The patch of target covered by the binder ran along a beta strand and over the helices and loops beside it. The protein was a fluoroacetyl-CoA-specific thioesterase-like domain-containing protein from the Terrabacteria group, and our sequence may be just one domain of it.

Here is the target: MLSAGTTNTEEIMVSDSNTALSMGSGTLRVFATPAMIALMEGTAAQSVEPLLEKGQTTVGTEISIKHVSASPVGAHIRCESTLTEVNDRALTFEVKAYDNAGLIGEGTHHRFIVDAAKFYKKATGKLA

And here is the 64-residue minibinder we began with: SINEDVRAFLFDYKGKFYYVTIIYDKNIKIYEVFVSYNAHGKPFKARKSKKKPTKEDIKALIDS

Predicted starting complex, target first:
């Protein structure tokens, strides 16, 4: 059952494929902000995916976060999501990320439950 | 980058959805607004500003 209090945890390692340098968001070989956001969105999405009805998925509609600490190549990143509000098809999450030394980022993420096939069909219509 | 506040959201304008990303870099105290067609898409408009962007600033950027 989809309800407030649902949580998830996912982990990744900082590598040269997800640094600010490699992703073009900065000049240093440290964990990129866009990579942290992708991890946060993925953690939240996965936390609820198995609880949805057949044919449903979620799409991210907003994220608002702070990235407060650098993590070098080789650091272990752990992300935690908490579903804090369910309002019909609109979902609100708290997301937090940590490295070996502590909190590196946190914020609020919003997702919306959609019919997967219908949403994808609408998206591909942009290429017509 | 470190010391950044990031907000990204879907923006409904003129019957289309745009994905708007606003980054505030606390080190240089500059906002940067990016507009793309989807969350992971390449931006097709961008603008820097010392002031926090408004809805009207976003509309103007899309129309520019």
């Amino acid at each position: 059952m989809l309800s407030a209090g649902t949580t998830n945890t996912e982990e990744i390692m900082v590598s040269d494929s997800n640094t600010a340098l490699s992703m073009g968001s900065g000049t240093l070989r440290v964990f990129a902000t866009p990579a942290m956001i992708a991890l946060m969105e993925g953690t939240a999405a996965q936390s609820v995916e198995p609880l949805l009805e057949k044919g449903q998925t979620t799409v991210g509609t907003e994220i608002s976060i702070k990235h407060v600490s650098a993590s070098p190549v080789g650091a272990h990143i752990r992300c935690e999501s908490t579903l804090t509000e369910v309002n019909d098809r609109a979902l609100t999450f708290e997301v937090k990320a940590y490295d070996n030394a502590g909190l590196i980022g946190e914020g609020t993420h919003h997702r919306f439950i959609v019919d997967a096939a219908k949403f994808y069909k609408k998206a591909t219509g942009k290429l017509a | 980058s470190i010391n950044e506040d990031v907000r990204a959201f879907l923006f409904d304008y003129k019957g289309k959805f745009y994905y708007v990303t606003i980054i505030y870099d606390k080190n240089i105290k500059i906002y940067e607004v990016f507009v793309s067609y989807n969350a992971h898409g390449k931006p097709f408009k961008a603008r820097k500003s010392k002031k926090k962007p408004t809805k009207e600033d976003i509309k103007a950027l899309i129309d520019s």

Nothing was measured at the bench; every structure and every binding outcome was a computational prediction. Each mutant was compared with the parent sequence, meaning the best design up to that point. At the outset, the model could not confidently place the binder on the target.

Y37F, in a binder loop, likely left complex formation unaffected. It removed a hydroxyl and kept the ring, but neither version docked convincingly, and we kept the parent.

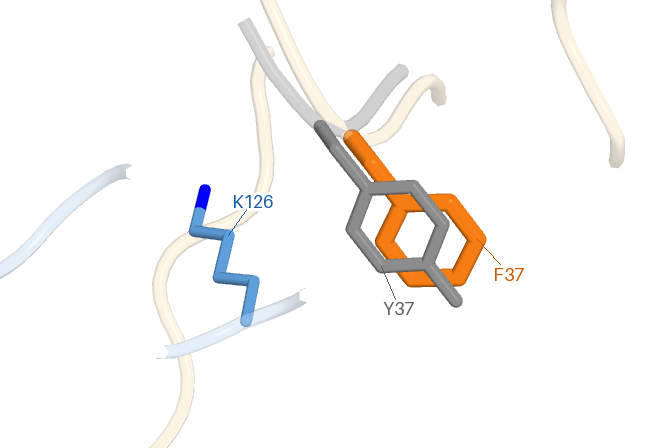
Y37F near the target's Lys126, with the old side chain gray, the new one orange and target residues blue. The close-ups each come from a single predicted structure, whose polar contacts are dashed; the text follows the consensus of the predictions, so the two can differ.

A note on A8M with F17M: predicted binding stayed put. Flexible methionines in the binder's first and second strands still left it without a definite position, so neither was kept.

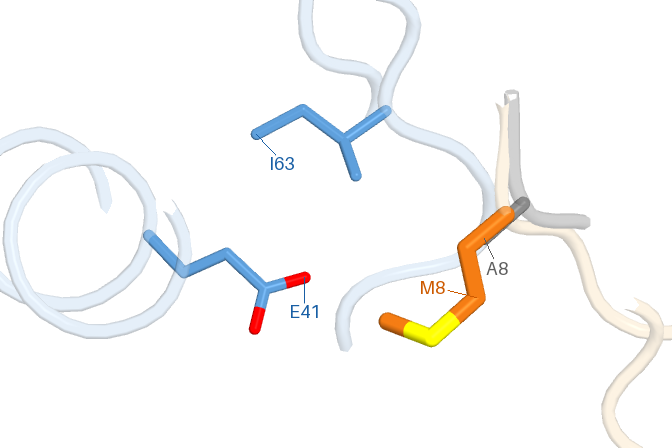
A8M with the target's Glu41 and Ile63.

The predicted outcome of R7I with Y19K was a loss of binding. The first strand gave up a positive charge and the second gained one in place of a ring. With neither design reliably placed, contacts could not tell us why.

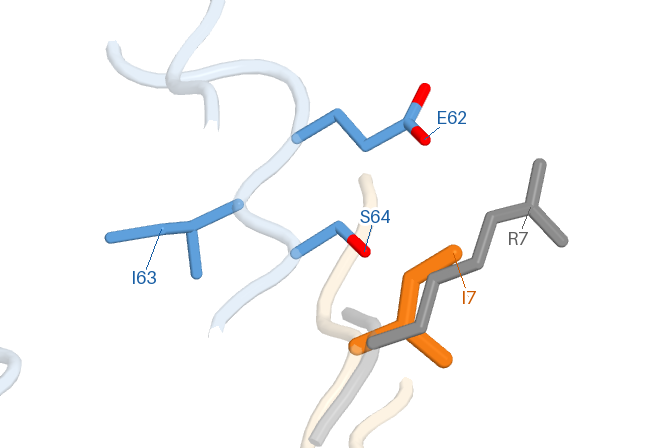
R7I with the target's Glu62, Ile63 and Ser64.

Within the binder's first strand, the E4Q change increased its predicted affinity. Now a credible complex appeared. Gln4 hydrogen-bonded to the target's Thr33 and paired backbone to backbone with its His67. Glutamine is nearly glutamate's shape, so losing the charge plausibly helped the strand settle. This became the parent sequence.

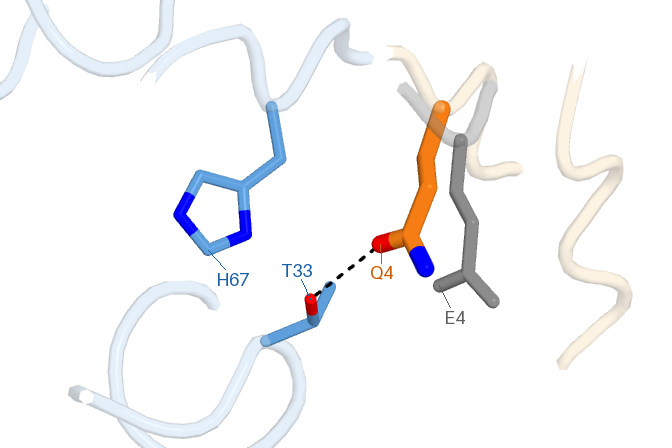
E4Q with the target's Thr33 and His67.

There was reason to expect that L10I, further along that strand, made binding weaker. Leu10 had rested against the target's Thr61 and shared a backbone hydrogen bond with it; with isoleucine, the docking became uncertain. Branching closer to the backbone may have spoiled the fit.

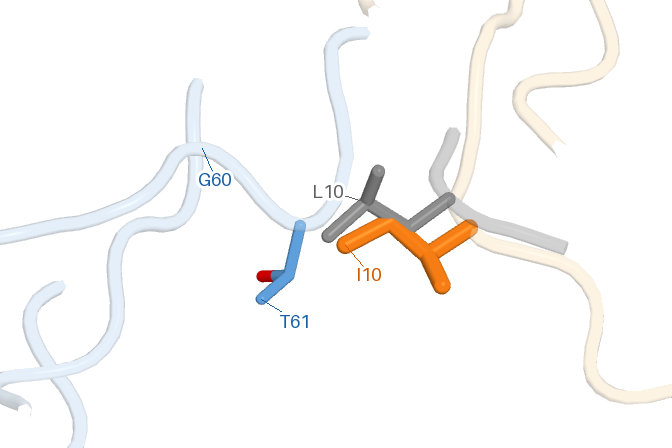
L10I with the target's Gly60 and Thr61.

N3G with Q4E likely disfavored complex formation. The binder's loop residue Asn3 had only grazed the target's His67, whereas Gln4 had bonded to both His67 and Thr33. The mutant had no dependable placement. That fitted the idea that glutamate was unwelcome here, though a floppier glycine could also have contributed.

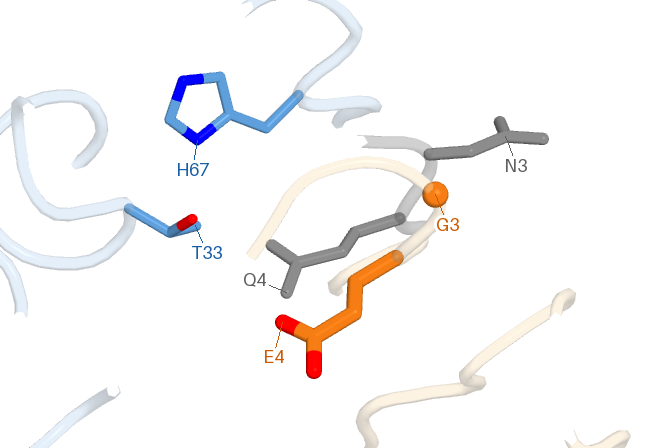
Q4E and N3G with the target's Thr33 and His67.

For F17V, in the second strand, predicted binding went down. The binder's Phe17 had lain against the target's Phe119 and Lys122. Valine was perhaps too short to reach them, and the model lost confidence in the complex.

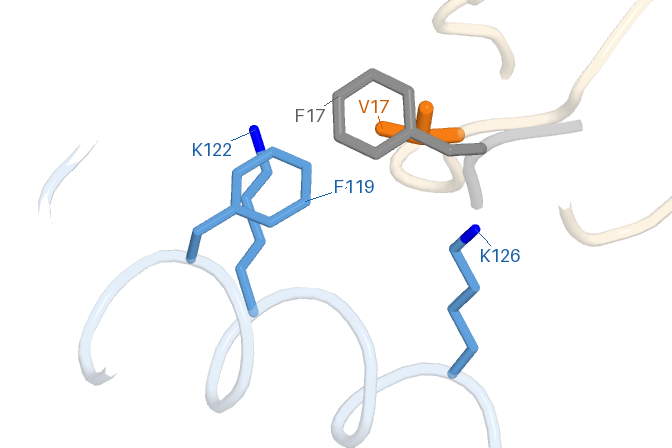
F17V with the target's Phe119, Lys122 and Lys126.

The expected outcome of A8R with F17A was a large loss of binding. Ala8 had paired with the backbone of the target's Ile63, and now a long, charged side chain stood there, while position 17 lost its ring. Either could explain why no clear docking survived. Our parent still carried only E4Q.

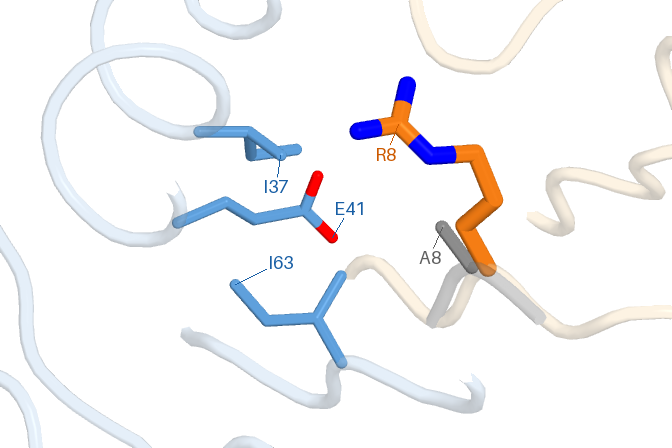
A8R with the target's Ile37, Glu41 and Ile63.

Within the binder, the Q4Y change greatly increased its modelled affinity. Tyr4 gave up the hydrogen bond to the target's Thr33, but kept the backbone pairing with His67 and also packed against that histidine. Elsewhere, the binder's Tyr19 came to rest on the target's Glu41. A broad ring apparently served better than a small polar group, and we carried it forward.

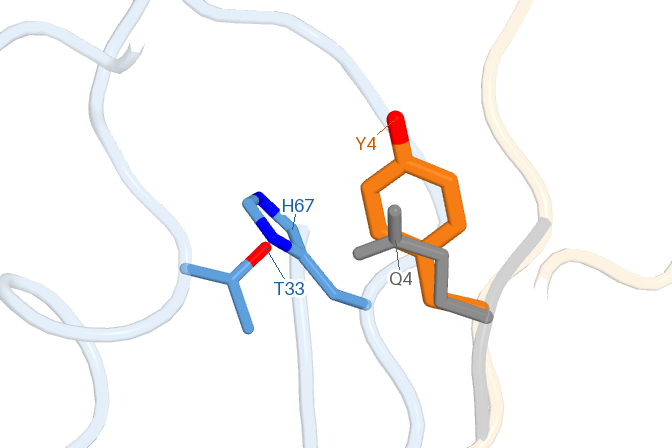
Q4Y with the target's Thr33 and His67.

There was reason to expect that R7Q with F9P made binding much weaker. Both first-strand residues had engaged the target's Glu62, Arg7 through a salt bridge and Phe9 through packing. Glutamine has no charge to offer, and proline, lacking a backbone NH, tends to disrupt strands. The mutant could not be placed with confidence, and we could not divide the blame.

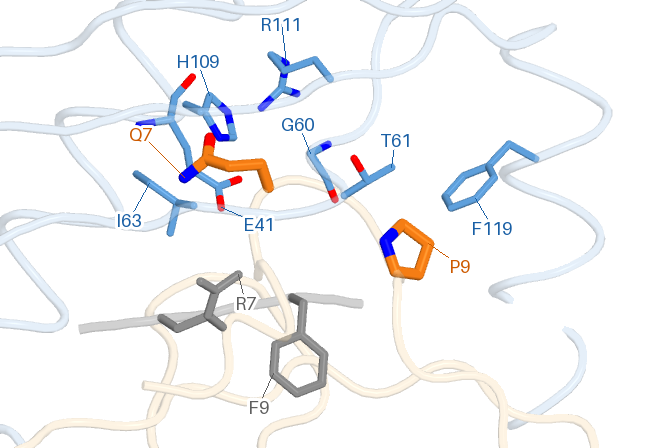
R7Q and F9P laid onto the parent's pose, with target residues including Gly60, Thr61 and Ile63.

A8Y with I23Q likely disfavored complex formation, and strongly. Tyr8 kept the backbone bond to the target's Ile63 and packed against Ile37, Glu41 and Ile63. In the second strand, Gln23 only brushed the target's Thr33, where isoleucine had packed. The binder's His40 picked up Ile37 and Glu41, but its Tyr19 lost Glu41 and its Phe34 lost Ser25. Perhaps the new ring displaced useful neighbors, or perhaps position 23 needed to stay hydrophobic.

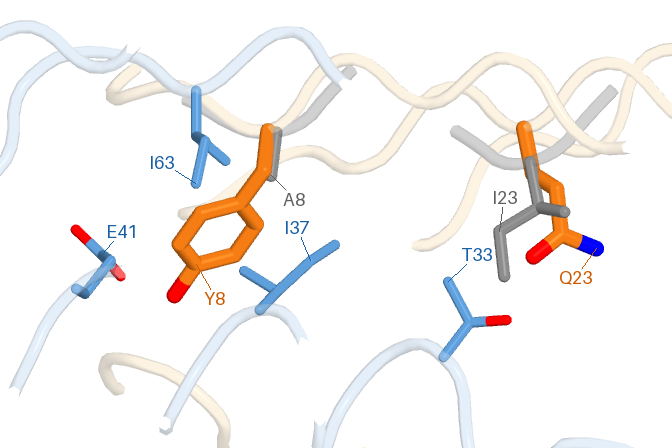
A8Y and I23Q with the target's Thr33, Ile37, Glu41 and Ile63.

With K16I and T21I, both in the second strand, predicted binding went up. Lys16 had skimmed the target's Lys126, and Ile16 packed against it without the like charge. Thr21 had hardly reached the target's Ile37, while Ile21 settled onto both Ile37 and Pro34, a nonpolar patch that should suit it. The binder's Ala39 also met the target's Glu41. Both changes joined Tyr4 in the parent, their separate shares unknown.

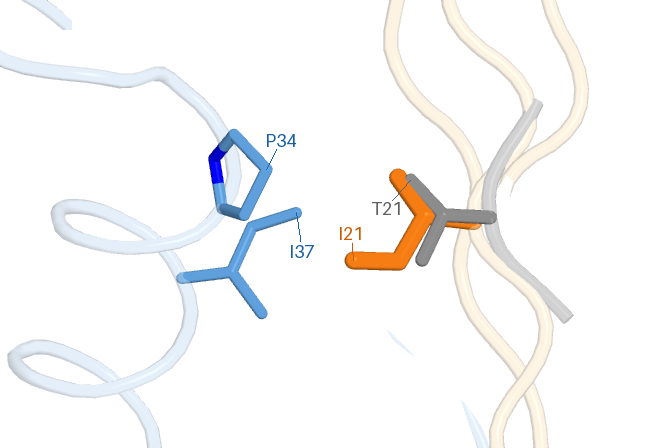
T21I with the target's Pro34 and Ile37.

The computed outcome of V6A with F34L was a gain in binding. In the first strand, Ala6 let go of the target's Thr33 and Ile37 but kept valine's packing and backbone pairing with Ile65. In the third, Leu34 held the target's Ser25, as phenylalanine had, and added Pro34. The binder's Ala8 now reached Ile37, although its His40 lost a hydrogen bond to the backbone of the target's Ala38. Smaller side chains may have let the surfaces nest more closely, and we kept both.

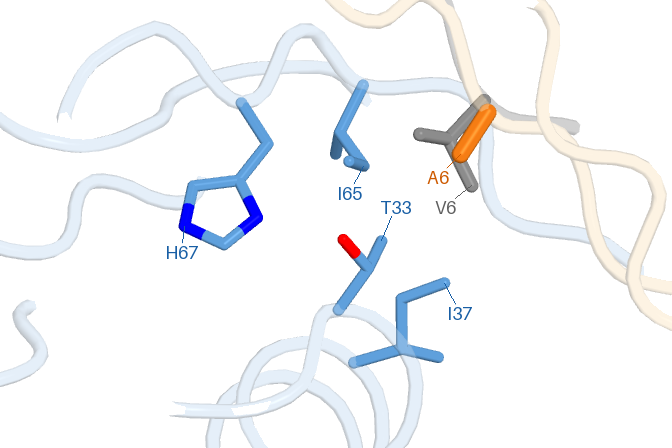
V6A with the target's Thr33, Ile37, Ile65 and His67.

Within the binder, the F17Y change did not alter its predicted affinity. Tyr17 stayed on the target's Phe119 and added Lys122, while the binder's Tyr19 slipped off the target's Ile37. The hydroxyl seemed tolerated without being useful, so the parent stood.

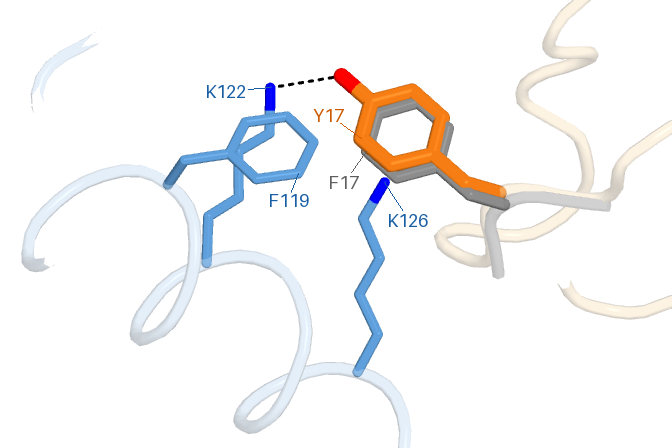
F17Y with the target's Phe119, Lys122 and Lys126.

There was reason to expect that F9Y with L34I made binding neither stronger nor weaker. Tyr9 packed on the target's Glu62, which Phe9 had only grazed in this parent, but Ile34 drew back from its Ser25 and Pro34. Elsewhere, hydrogen bonds formed to the target's Lys126 and Ala38, and one to Ser22 was lost. These shifts may have cancelled, and we kept neither change.

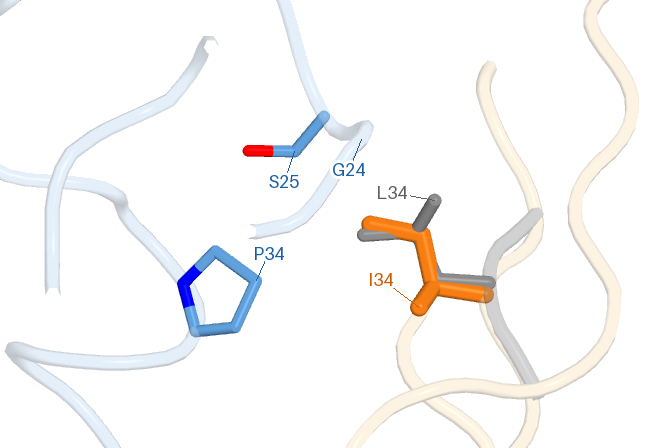
L34I with the target's Gly24, Ser25 and Pro34.

I2M, in the binder's opening loop, likely left complex formation unaffected. Methionine covered the same target stretch as isoleucine, His67 through Ala70, and the binder's His40 regained its bond to Ala38. Either hydrophobic side chain seemed to serve, and isoleucine stayed.

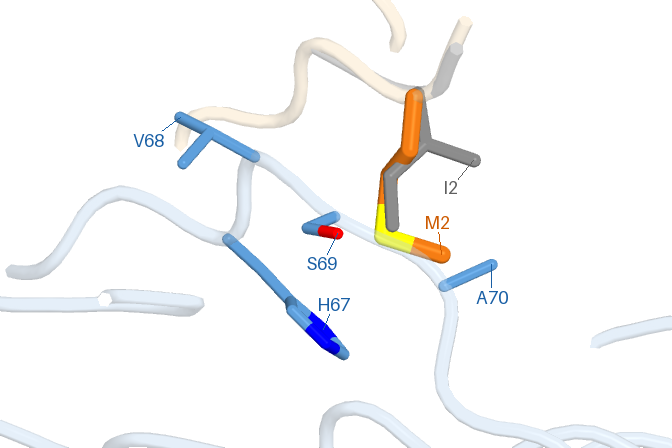
I2M with the target's His67, Val68, Ser69 and Ala70.

For F17K, predicted binding stayed put. That was surprising, because Lys17 gave up the target's Phe119 and brought a positive charge near its Lys126, while the binder's Ala8 and Tyr19 both lost the target's Ile37. The contacts did not explain this tolerance, but the ring was apparently dispensable in this parent, which we retained.

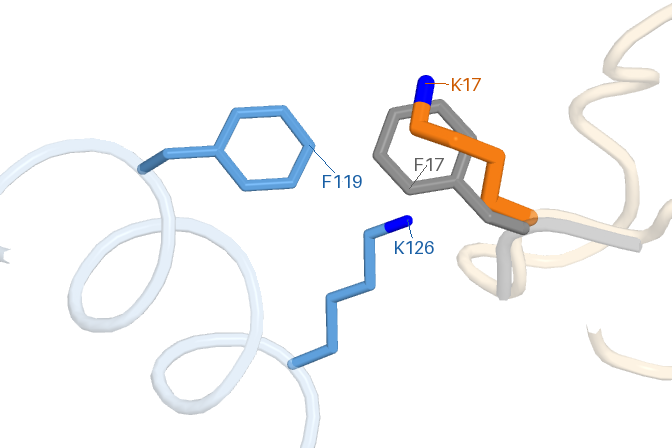
F17K with the target's Phe119 and Lys126.

So the best design carried E4Y, V6A, K16I, T21I and F34L. It had a confidently modelled interface and was predicted to bind far better than the starting design.

Here is its sequence: SINYDARAFLFDYKGIFYYVIIIYDKNIKIYEVLVSYNAHGKPFKARKSKKKPTKEDIKALIDS

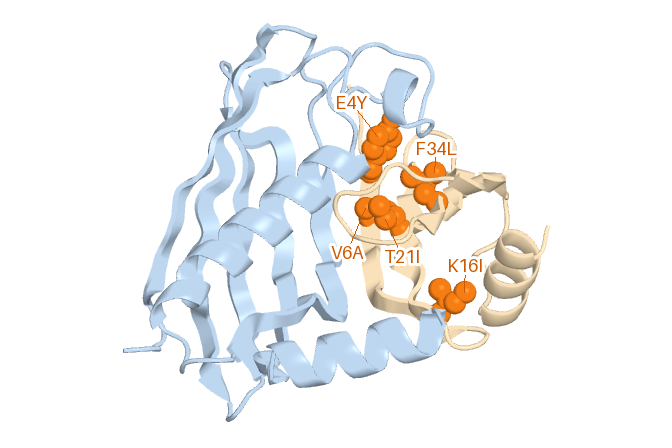
The whole final complex, with the target pale blue, the binder pale orange and side chains that differ from the start as orange spheres.

What did this target want? The predictions favored a binder strand running along its own, with the backbones of Tyr4, Ala6 and Ala8 bonded to the target's His67, Ile65 and Ile63. The clearest preference was at position 4, where tyrosine beat glutamine and glutamine beat glutamate. Alanines fitted at 6 and 8, and a hydrophobic residue at 2 covered the adjoining target loop. Around these, the binder's Asp5, Arg7 and Asp12 formed salt bridges with the target's Lys66, Glu62 and Lys126.

Over the neighboring helix and loop, the predictions favored aliphatic side chains, with Ile21 and Leu34 on the target's Pro34 and Ile23 on its Thr33, alongside Tyr19 hydrogen-bonded to its Glu41. Isoleucine at 16 came in with Ile21, though its contact did not persist. Position 17 accepted phenylalanine, tyrosine or lysine in the later parent, but had fared poorly with short valine earlier.

The changes to avoid were glutamate at 4, isoleucine at 10 and valine at 17. With less certainty, since they were tested only in pairs, the predictions also argued against arginine or tyrosine at 8, proline at 9, glutamine at 23, and giving up Arg7 or Tyr19.